# Shaping a minibinder for a Cenarchaeum Gins51 domain protein

The target is a Gins51 C-terminal domain-containing protein from an unclassified Cenarchaeum, and the sequence used may be just one domain of it. Its binding site is mostly helical, a stretch of leucines and methionines interspersed with polar and charged side chains.

Target sequence: MGDITVNQLHGIVLRESESDAILEIDANTYQSISELLSRLRRQAFDGMENDLRDSLVNAMSDLSGMLLRMRLEKASKSANVDTNNLVDEERYILDAYEEQQERLALVAAATSKGKTQLLKYVSDRYRSRMITVRLLKDVDTLTGSDYESYGPFEAEDVATIPYVNARALMSQGSATRIRWTD

Starting minibinder, 69 residues: SEEYKREFERIALTLAKAAYEKFPNDPDFRKAYREFERAMKEAKNGPLAAKLRIFGKFVMDVLEILDNN

Modelled complex:
């Protein structure tokens, strides 16, 4: 069961706003909210009622965004806040936030302490990584920066190739990066 | 938490304005809007939870009116 009502969504947001702790919610809460919004959007009304329904949908969407931000803000502001009640979508975001903070600290400290070789290592690692792209055009076989052969590719192929080669293809309009999965 | 209060007020007023502008002569919407506006004015300096409760009542009123059409 993943059904949620407008009243239930409002109740979740209200209870969360009243607490300094991260409250327990169903693991599928965001999926349930997404389904609610989709059902509301599909309801057919005449004229002015459609506009009001659209306004209601926008309000509910904004409340769901507020819920997400409130819960993540609680998680990020205190090292001692219990995060056991976060759901997978929230953990997905928190993990990225924590990695960003670690990378920021590394680069800032290396810069201020004159650790030039560490900064070069970071840059070299970033440039040498493999990335996944969608080809926009047919591409003949190429020799990668790792001396391996890649391709040939057809338009709409998905390929994982060295960053330097991917950047060249993207600058030529021959590929686009697939970002949300990595 | 003042950012959340202000964000919520914008959300609530946007929905209330939409309801009033779309159903200007519907007595049920006008009553619901007047009650919402009065309560929000009284809760202006109140906690976020109070504003959420007032908004929740208004949302339920709007849903009942839409279901009756």
């Amino acid at each position: 069961m993943g059904d949620i009502t407008v009243n239930q969504l409002h109740g979740i947001v209200l209870r969360e706003s009243e607490s300094d702790a991260i409250l327990e919610i169903d693991a599928n809460t965001y999926q349930s909210i997404s389904e609610l919004l989709s059902r509301l959007r599909r309801q057919a009304f005449d004229g002015m009622e459609n506009d009001l329904r659209d306004s209601l949908v926008n309000a509910m969407s904004d409340l769901s965004g507020m819920l997400l931000r409130m819960r993540l803000e609680k998680a990020s502001k205190s090292a001692n806040v219990d995060t056991n009640n976060l759901v997978d979508e929230e953990r997905y975001i928190l993990d990225a936030y924590e990695e960003q903070q670690e990378r920021l600290a590394l680069v800032a400290a290396a810069t201020s302490k004159g650790k030039t070789q560490l900064l070069k290592y970071v840059s070299d690692r970033y440039r040498s990584r493999m990335i996944t792209v969608r080809l926009l055009k047919d591409v003949d076989t190429l020799t990668g920066s790792d001396y391996e052969s890649y391709g040939p590719f057809e338009a709409e192929d998905v390929a994982t190739i060295p960053y330097v080669n991917a950047r060249a293809l993207m600058s030529q309009g021959s590929a686009t990066r697939i970002r949300w999965t990595d | 938490s003042e950012e959340y209060k202000r964000e919520f007020e914008r959300i609530a007023l946007t929905l209330a304005k939409a309801a009033y502008e779309k159903f200007p002569n519907d007595p049920d919407f006008r009553k619901a809007y007047r009650e919402f506006e009065r309560a929000m004015k009284e809760a202006k300096n109140g906690p976020l939870a109070a504003k959420l409760r007032i908004f929740g009542k208004f949302v339920m009123d709007v849903l009942e009116i839409l279901d009756n059409n």

The binder's first helix runs along target residues from D51 to E73. Its third helix meets the target between V6 and E18 and also reaches target L52, L56 and M60. Every structure and binding outcome described here is computed, not measured. Each design is made from, and compared with, the working design, meaning the best one so far.

## E7D and L52I

Q: Binder E7, in helix 1, touches target M66 and forms a salt bridge with R69. Binder L52, in helix 3, rests against target V13 and L14. What do the conservative mutations E7D and L52I do?

A: They are predicted to be neutral and are not kept. The shorter D7 loses target M66 but retains the salt bridge, while I52 contacts target H10 and L14. Each seems to preserve the essential chemistry.

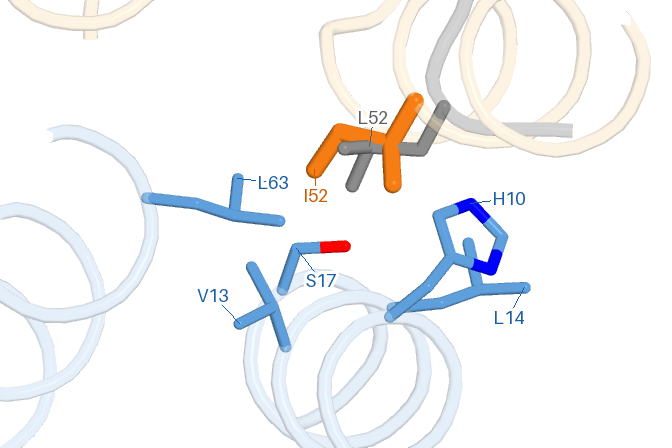
Binder L52I, with the old side chain in gray, the new one in orange, and target H10, V13, L14, S17 and L63 in blue. Throughout, dashed lines are the polar contacts of just the one model drawn; the text follows the consensus of the predictions, so the two can differ.

## Y4V and L66G

Q: Binder Y4 lies against target M66, R69, M70 and E73, hydrogen bonding to E73 and the nearby backbone. Binder L66, late in helix 3, touches target E49 and L52. How does Y4V with L66G fare?

A: Computed binding goes down, so the working design stays. The binder can no longer be placed reliably. Lost nonpolar surface or a helix loosened by glycine could be responsible.

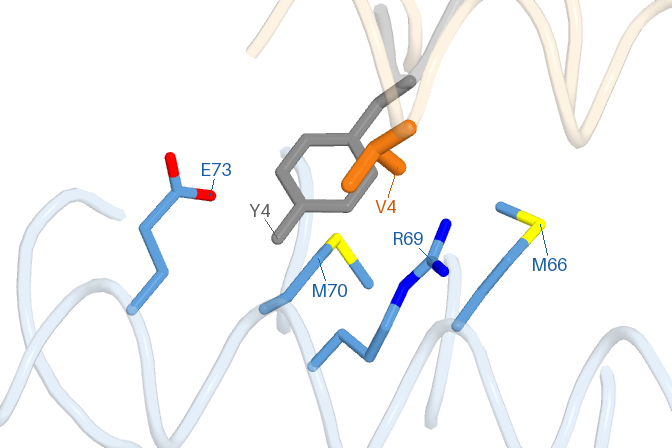
Binder Y4V near target M66, R69, M70 and E73.

## Y4Q and R53S

Q: Binder R53, in helix 3, touches target L14 and pairs with E18. What if R53S is combined with Y4Q, replacing the ring beside target M66 and M70?

A: Predicted affinity is about the same, and neither is adopted. Q4 keeps only a hydrogen bond to target E73, and S53 just grazes target H10 and L14. The contacts do not explain why these losses cost so little.

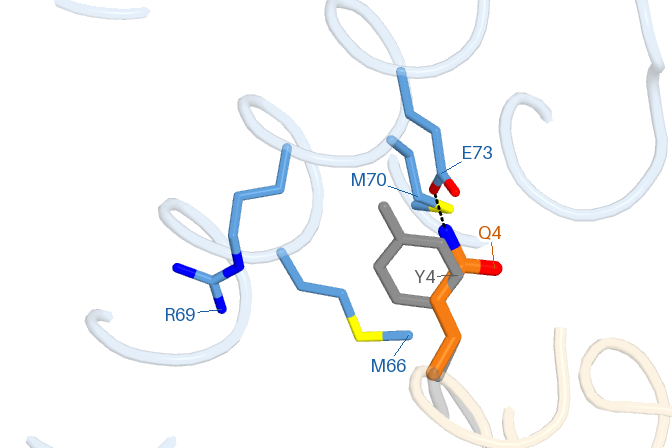
Binder Y4Q beside target M66, R69, M70 and E73.

## E7R and A49R

Q: Binder E7 pairs with target R69, and binder A49, in helix 3, touches target E18. What happens when both become arginine?

A: The result is a predicted loss, and the pair is dropped. No trustworthy bound arrangement emerges. Repulsion between R7 and target R69 is plausible, though the bulk of R49 may also matter.

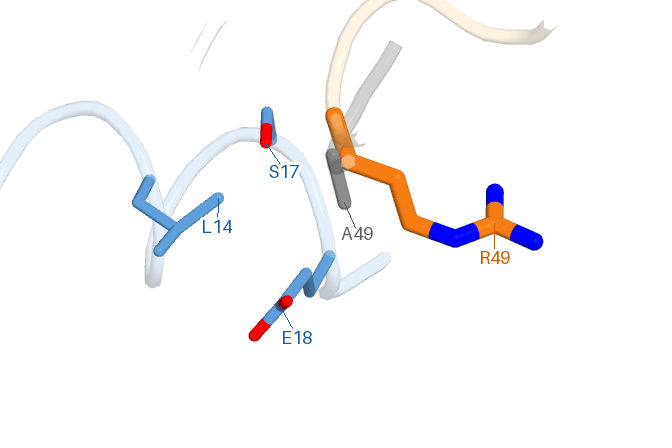
Binder A49R with target L14, S17 and E18.

## L63F

Q: Binder L63, in helix 3, contacts target V6 and L56. What does phenylalanine do here?

A: Computed binding holds steady, so leucine stays. F63 keeps those partners and reaches target L40. Elsewhere, binder R10 gains a salt bridge with target D62, and binder G56 loses a backbone hydrogen bond to target H10. The site appears to have room for a ring without needing one.

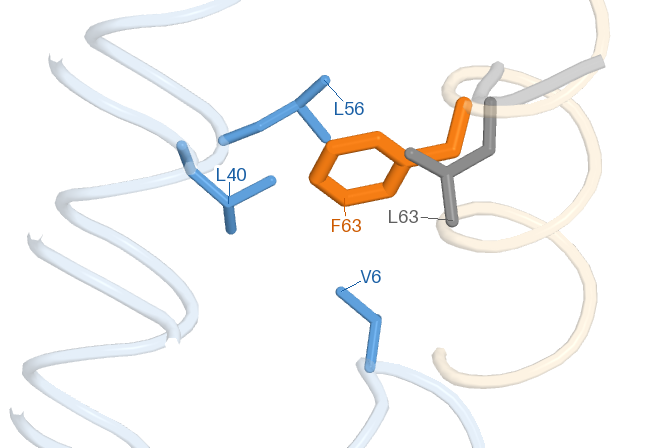
Binder L63F among target V6, L40 and L56.

## E7Y and I11W

Q: Binder I11 sits against target A59 and D62, a helical turn from E7 and its partner, target R69. What follows from E7Y and I11W together?

A: Predicted affinity decreases, and both are left behind. The modelled complex is too uncertain to read. Tyrosine cannot form the salt bridge and tryptophan may crowd the target helix, so either could contribute.

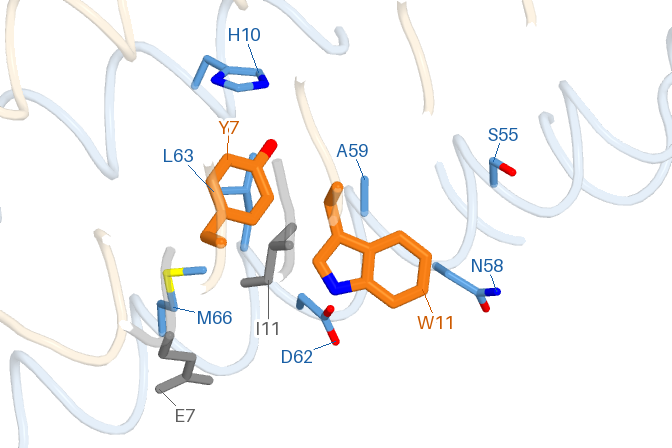
Binder I11W and E7Y with target residues including A59, D62, L63 and M66.

## L15F

Q: Binder L15, in helix 1, touches target S55 and L56. How does phenylalanine compare?

A: It brings a large predicted gain, and L15F enters the working design. F15 keeps those contacts and adds target L52, which binder A18 and K22 now touch too. K22 also gives up its salt bridge with target D51 and meets E49. The broader ring probably fills the nonpolar space between the target leucines more completely.

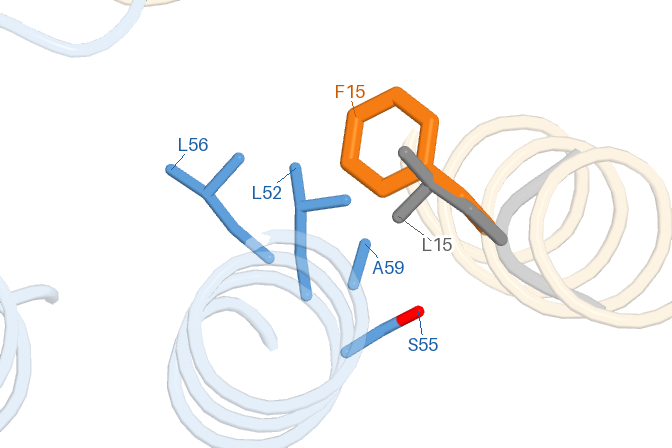
Binder L15F with target L52, S55, L56 and A59.

## E7Y

Q: Binder E7 still contacts target M66 and R69. What does E7Y do alone?

A: It is predicted to be deleterious, so glutamate remains. Y7 leans against target D62 and hydrogen bonds to it instead. That apparently does not make up for the lost charge pairing with target R69, which aspartate preserves.

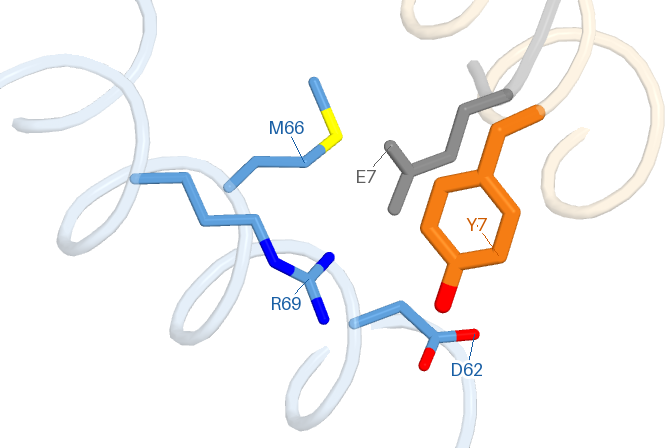
Binder E7Y near target D62, M66 and R69.

## F15H and A18Y

Q: Binder F15 covers target L52, S55 and L56, and binder A18, a turn further along, also touches target L52. What is the effect of F15H with A18Y?

A: Computed binding goes down sharply, and the working design stands. H15 lies by target N58 and A59, hydrogen bonding to D62, while Y18 meets target S55. Neither touches target L52. A more polar ring at 15, extra bulk at 18, or both may shift the helix off the leucine patch.

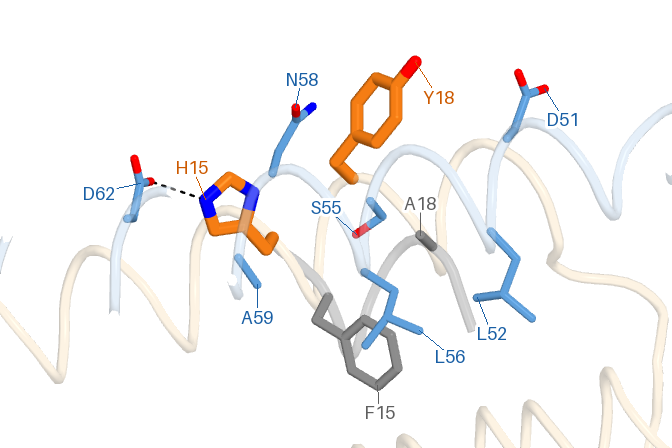
Binder F15H and A18Y with target residues including L52, S55, N58, A59 and D62.

## Y4M and L13A

Q: Binder Y4 contacts target M66, R69, M70 and E73, whereas binder L13, also in helix 1, has no lasting target contact. How do Y4M and L13A perform?

A: Predicted affinity increases, and both are carried forward. M4 stays against target M66, R69 and M70 without the tyrosine's hydrogen bonds, and binder F8 and L48 now reach target M66. Flexible methionine may suit this methionine-rich patch, and alanine may favor the helix, but their contributions cannot be separated.

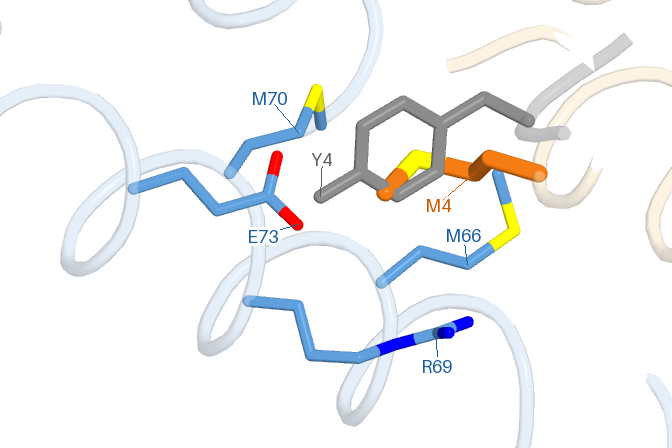
Binder Y4M with target M66, R69, M70 and E73.

## F8Y and F15L

Q: In helix 1, binder F8 touches target L63 and M66, and binder F15 touches target L52, S55 and L56. What comes of F8Y with F15L?

A: The predicted loss is large, and neither is kept. The binder's position becomes uncertain. Removing the ring at 15 is a likely cause, given the effect of L15F alone, although a hydroxyl at 8 might also sit poorly among nonpolar neighbors.

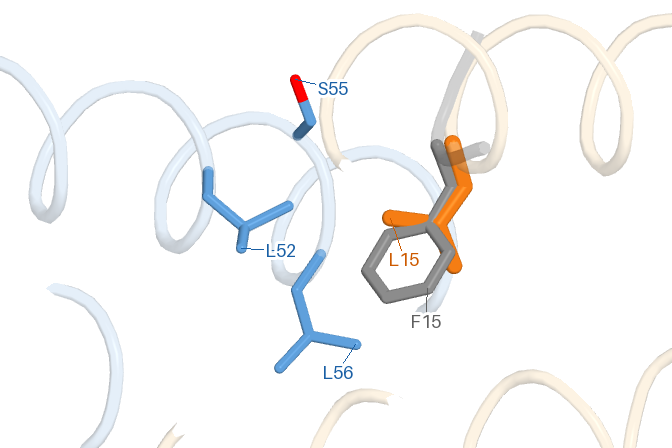
Binder F15L beside target L52, S55 and L56.

## F8L and K22A

Q: Binder K22, at the end of helix 1, now touches target L52 and forms a salt bridge with E49. What if K22A accompanies F8L, replacing the ring against target L63 and M66?

A: The pair is predicted to be beneficial and joins the working design. L8 only brushes the ring's former partners. A22 nestles against target M48, E49 and L52, and binder F23 gains target E49 and L52. Alanine may let this end of the helix settle closer, though neither mutation is tested alone.

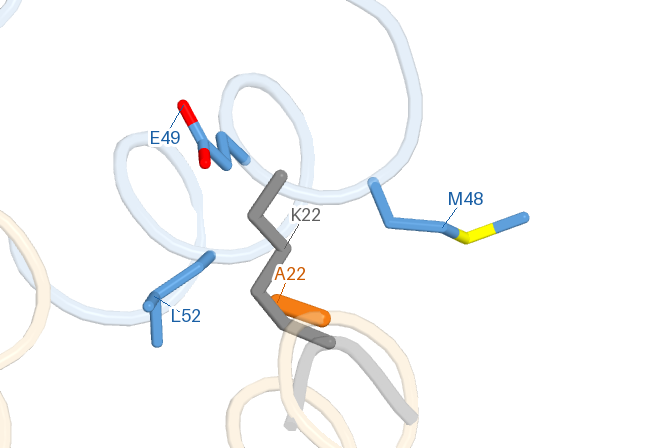
Binder K22A with target M48, E49 and L52.

## A18L

Q: Binder A18 touches target L52. Does a larger nonpolar side chain, leucine, make a difference?

A: Predicted affinity hardly moves, so alanine stays. L18 spans target D51, L52 and S55, but binder A22 loses target E49 and L52. Contact gained at one turn may be offset at the next.

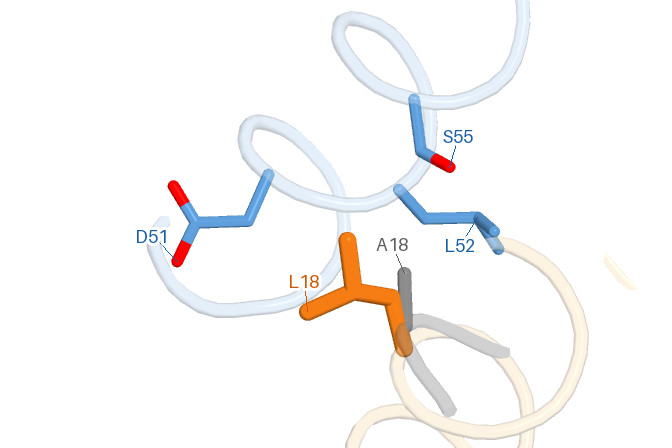
Binder A18L near target D51, L52 and S55.

## I11V and F55W

Q: Binder I11 contacts target A59 and D62, and binder F55 reaches target A59 from helix 3. What do I11V and F55W do together?

A: They are predicted to be neutral and are not adopted. V11 keeps the same partners, and W55 extends to target M60 and L63. Either both positions tolerate these size changes or their effects cancel.

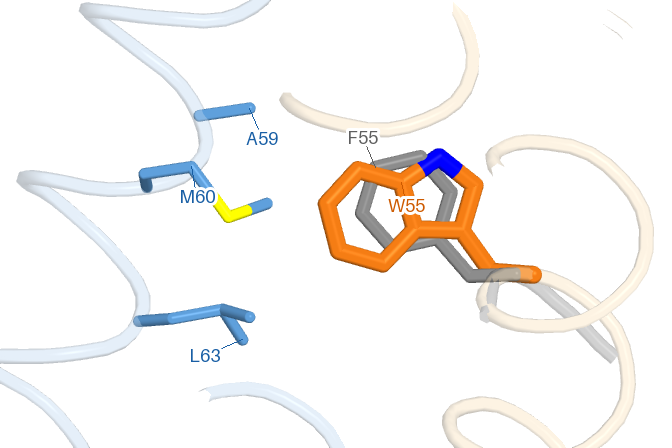
Binder F55W with target A59, M60 and L63.

## M60E

Q: Binder M60, in helix 3, lies against target N7. What happens with glutamate there?

A: Computed binding is essentially unchanged, and methionine is retained. E60 makes only glancing contact with target N7. This position probably lies at the rim, where a charge can remain in water.

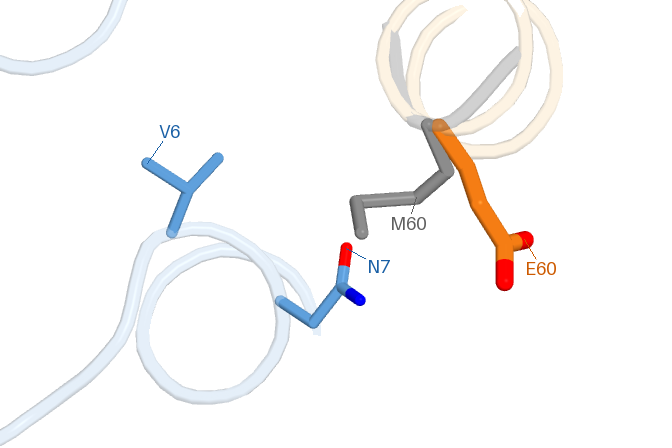
Binder M60E beside target V6 and N7.

## V62I

Q: Binder V62 meets target L52 from helix 3. How does the slightly longer isoleucine fare?

A: There is no clear predicted gain or loss, so valine remains. I62 still touches target L52, while binder L63 loses target L56. The extra carbon seems to find no further space worth filling.

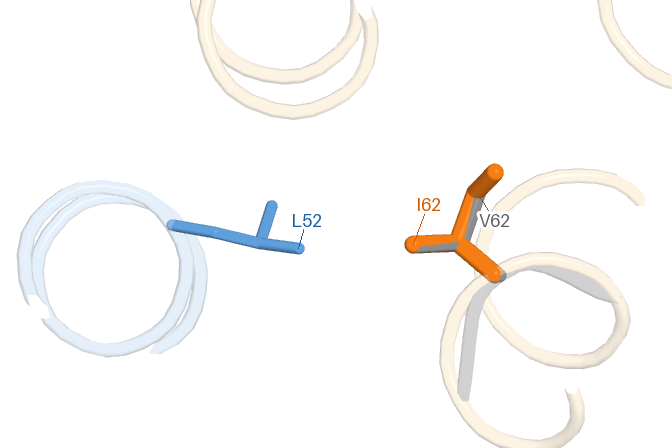
Binder V62I next to target L52.

## The final design

The best design overall carries Y4M, F8L, L13A, L15F and K22A. It shows a large predicted gain over the start, and its interface is modelled with confidence.

Final sequence: SEEMKRELERIAATFAKAAYEAFPNDPDFRKAYREFERAMKEAKNGPLAAKLRIFGKFVMDVLEILDNN

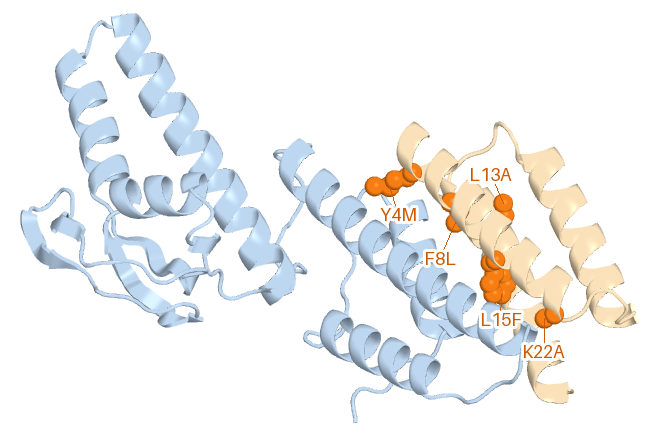
The whole final complex, with the target in pale blue, the binder in pale orange, and side chains that differ from the start as orange spheres.

## What this target wants from a binder

Above all, the predictions favor nonpolar cover for target L52 and L56. Phenylalanine at binder position 15 is the best-supported choice, surrounded by binder A18, A22, F23, V62 and L63. They also favor an acidic side chain at binder position 7, facing target R69. Methionine at 4, against target M66 and M70, and a small residue at 22 belong to favored pairs, with A13 and L8 respectively.

Binder helix 3 supplies further contact, including L52 and R53 against target L14, but larger nonpolar residues at binder positions 55, 62 and 63 bring no predicted gain in the designs tried.

The predictions disfavor leucine at binder position 15 and tyrosine at 7. They also disfavor F15H with A18Y, E7R with A49R, and Y4V with L66G, although the blame within each pair is unresolved.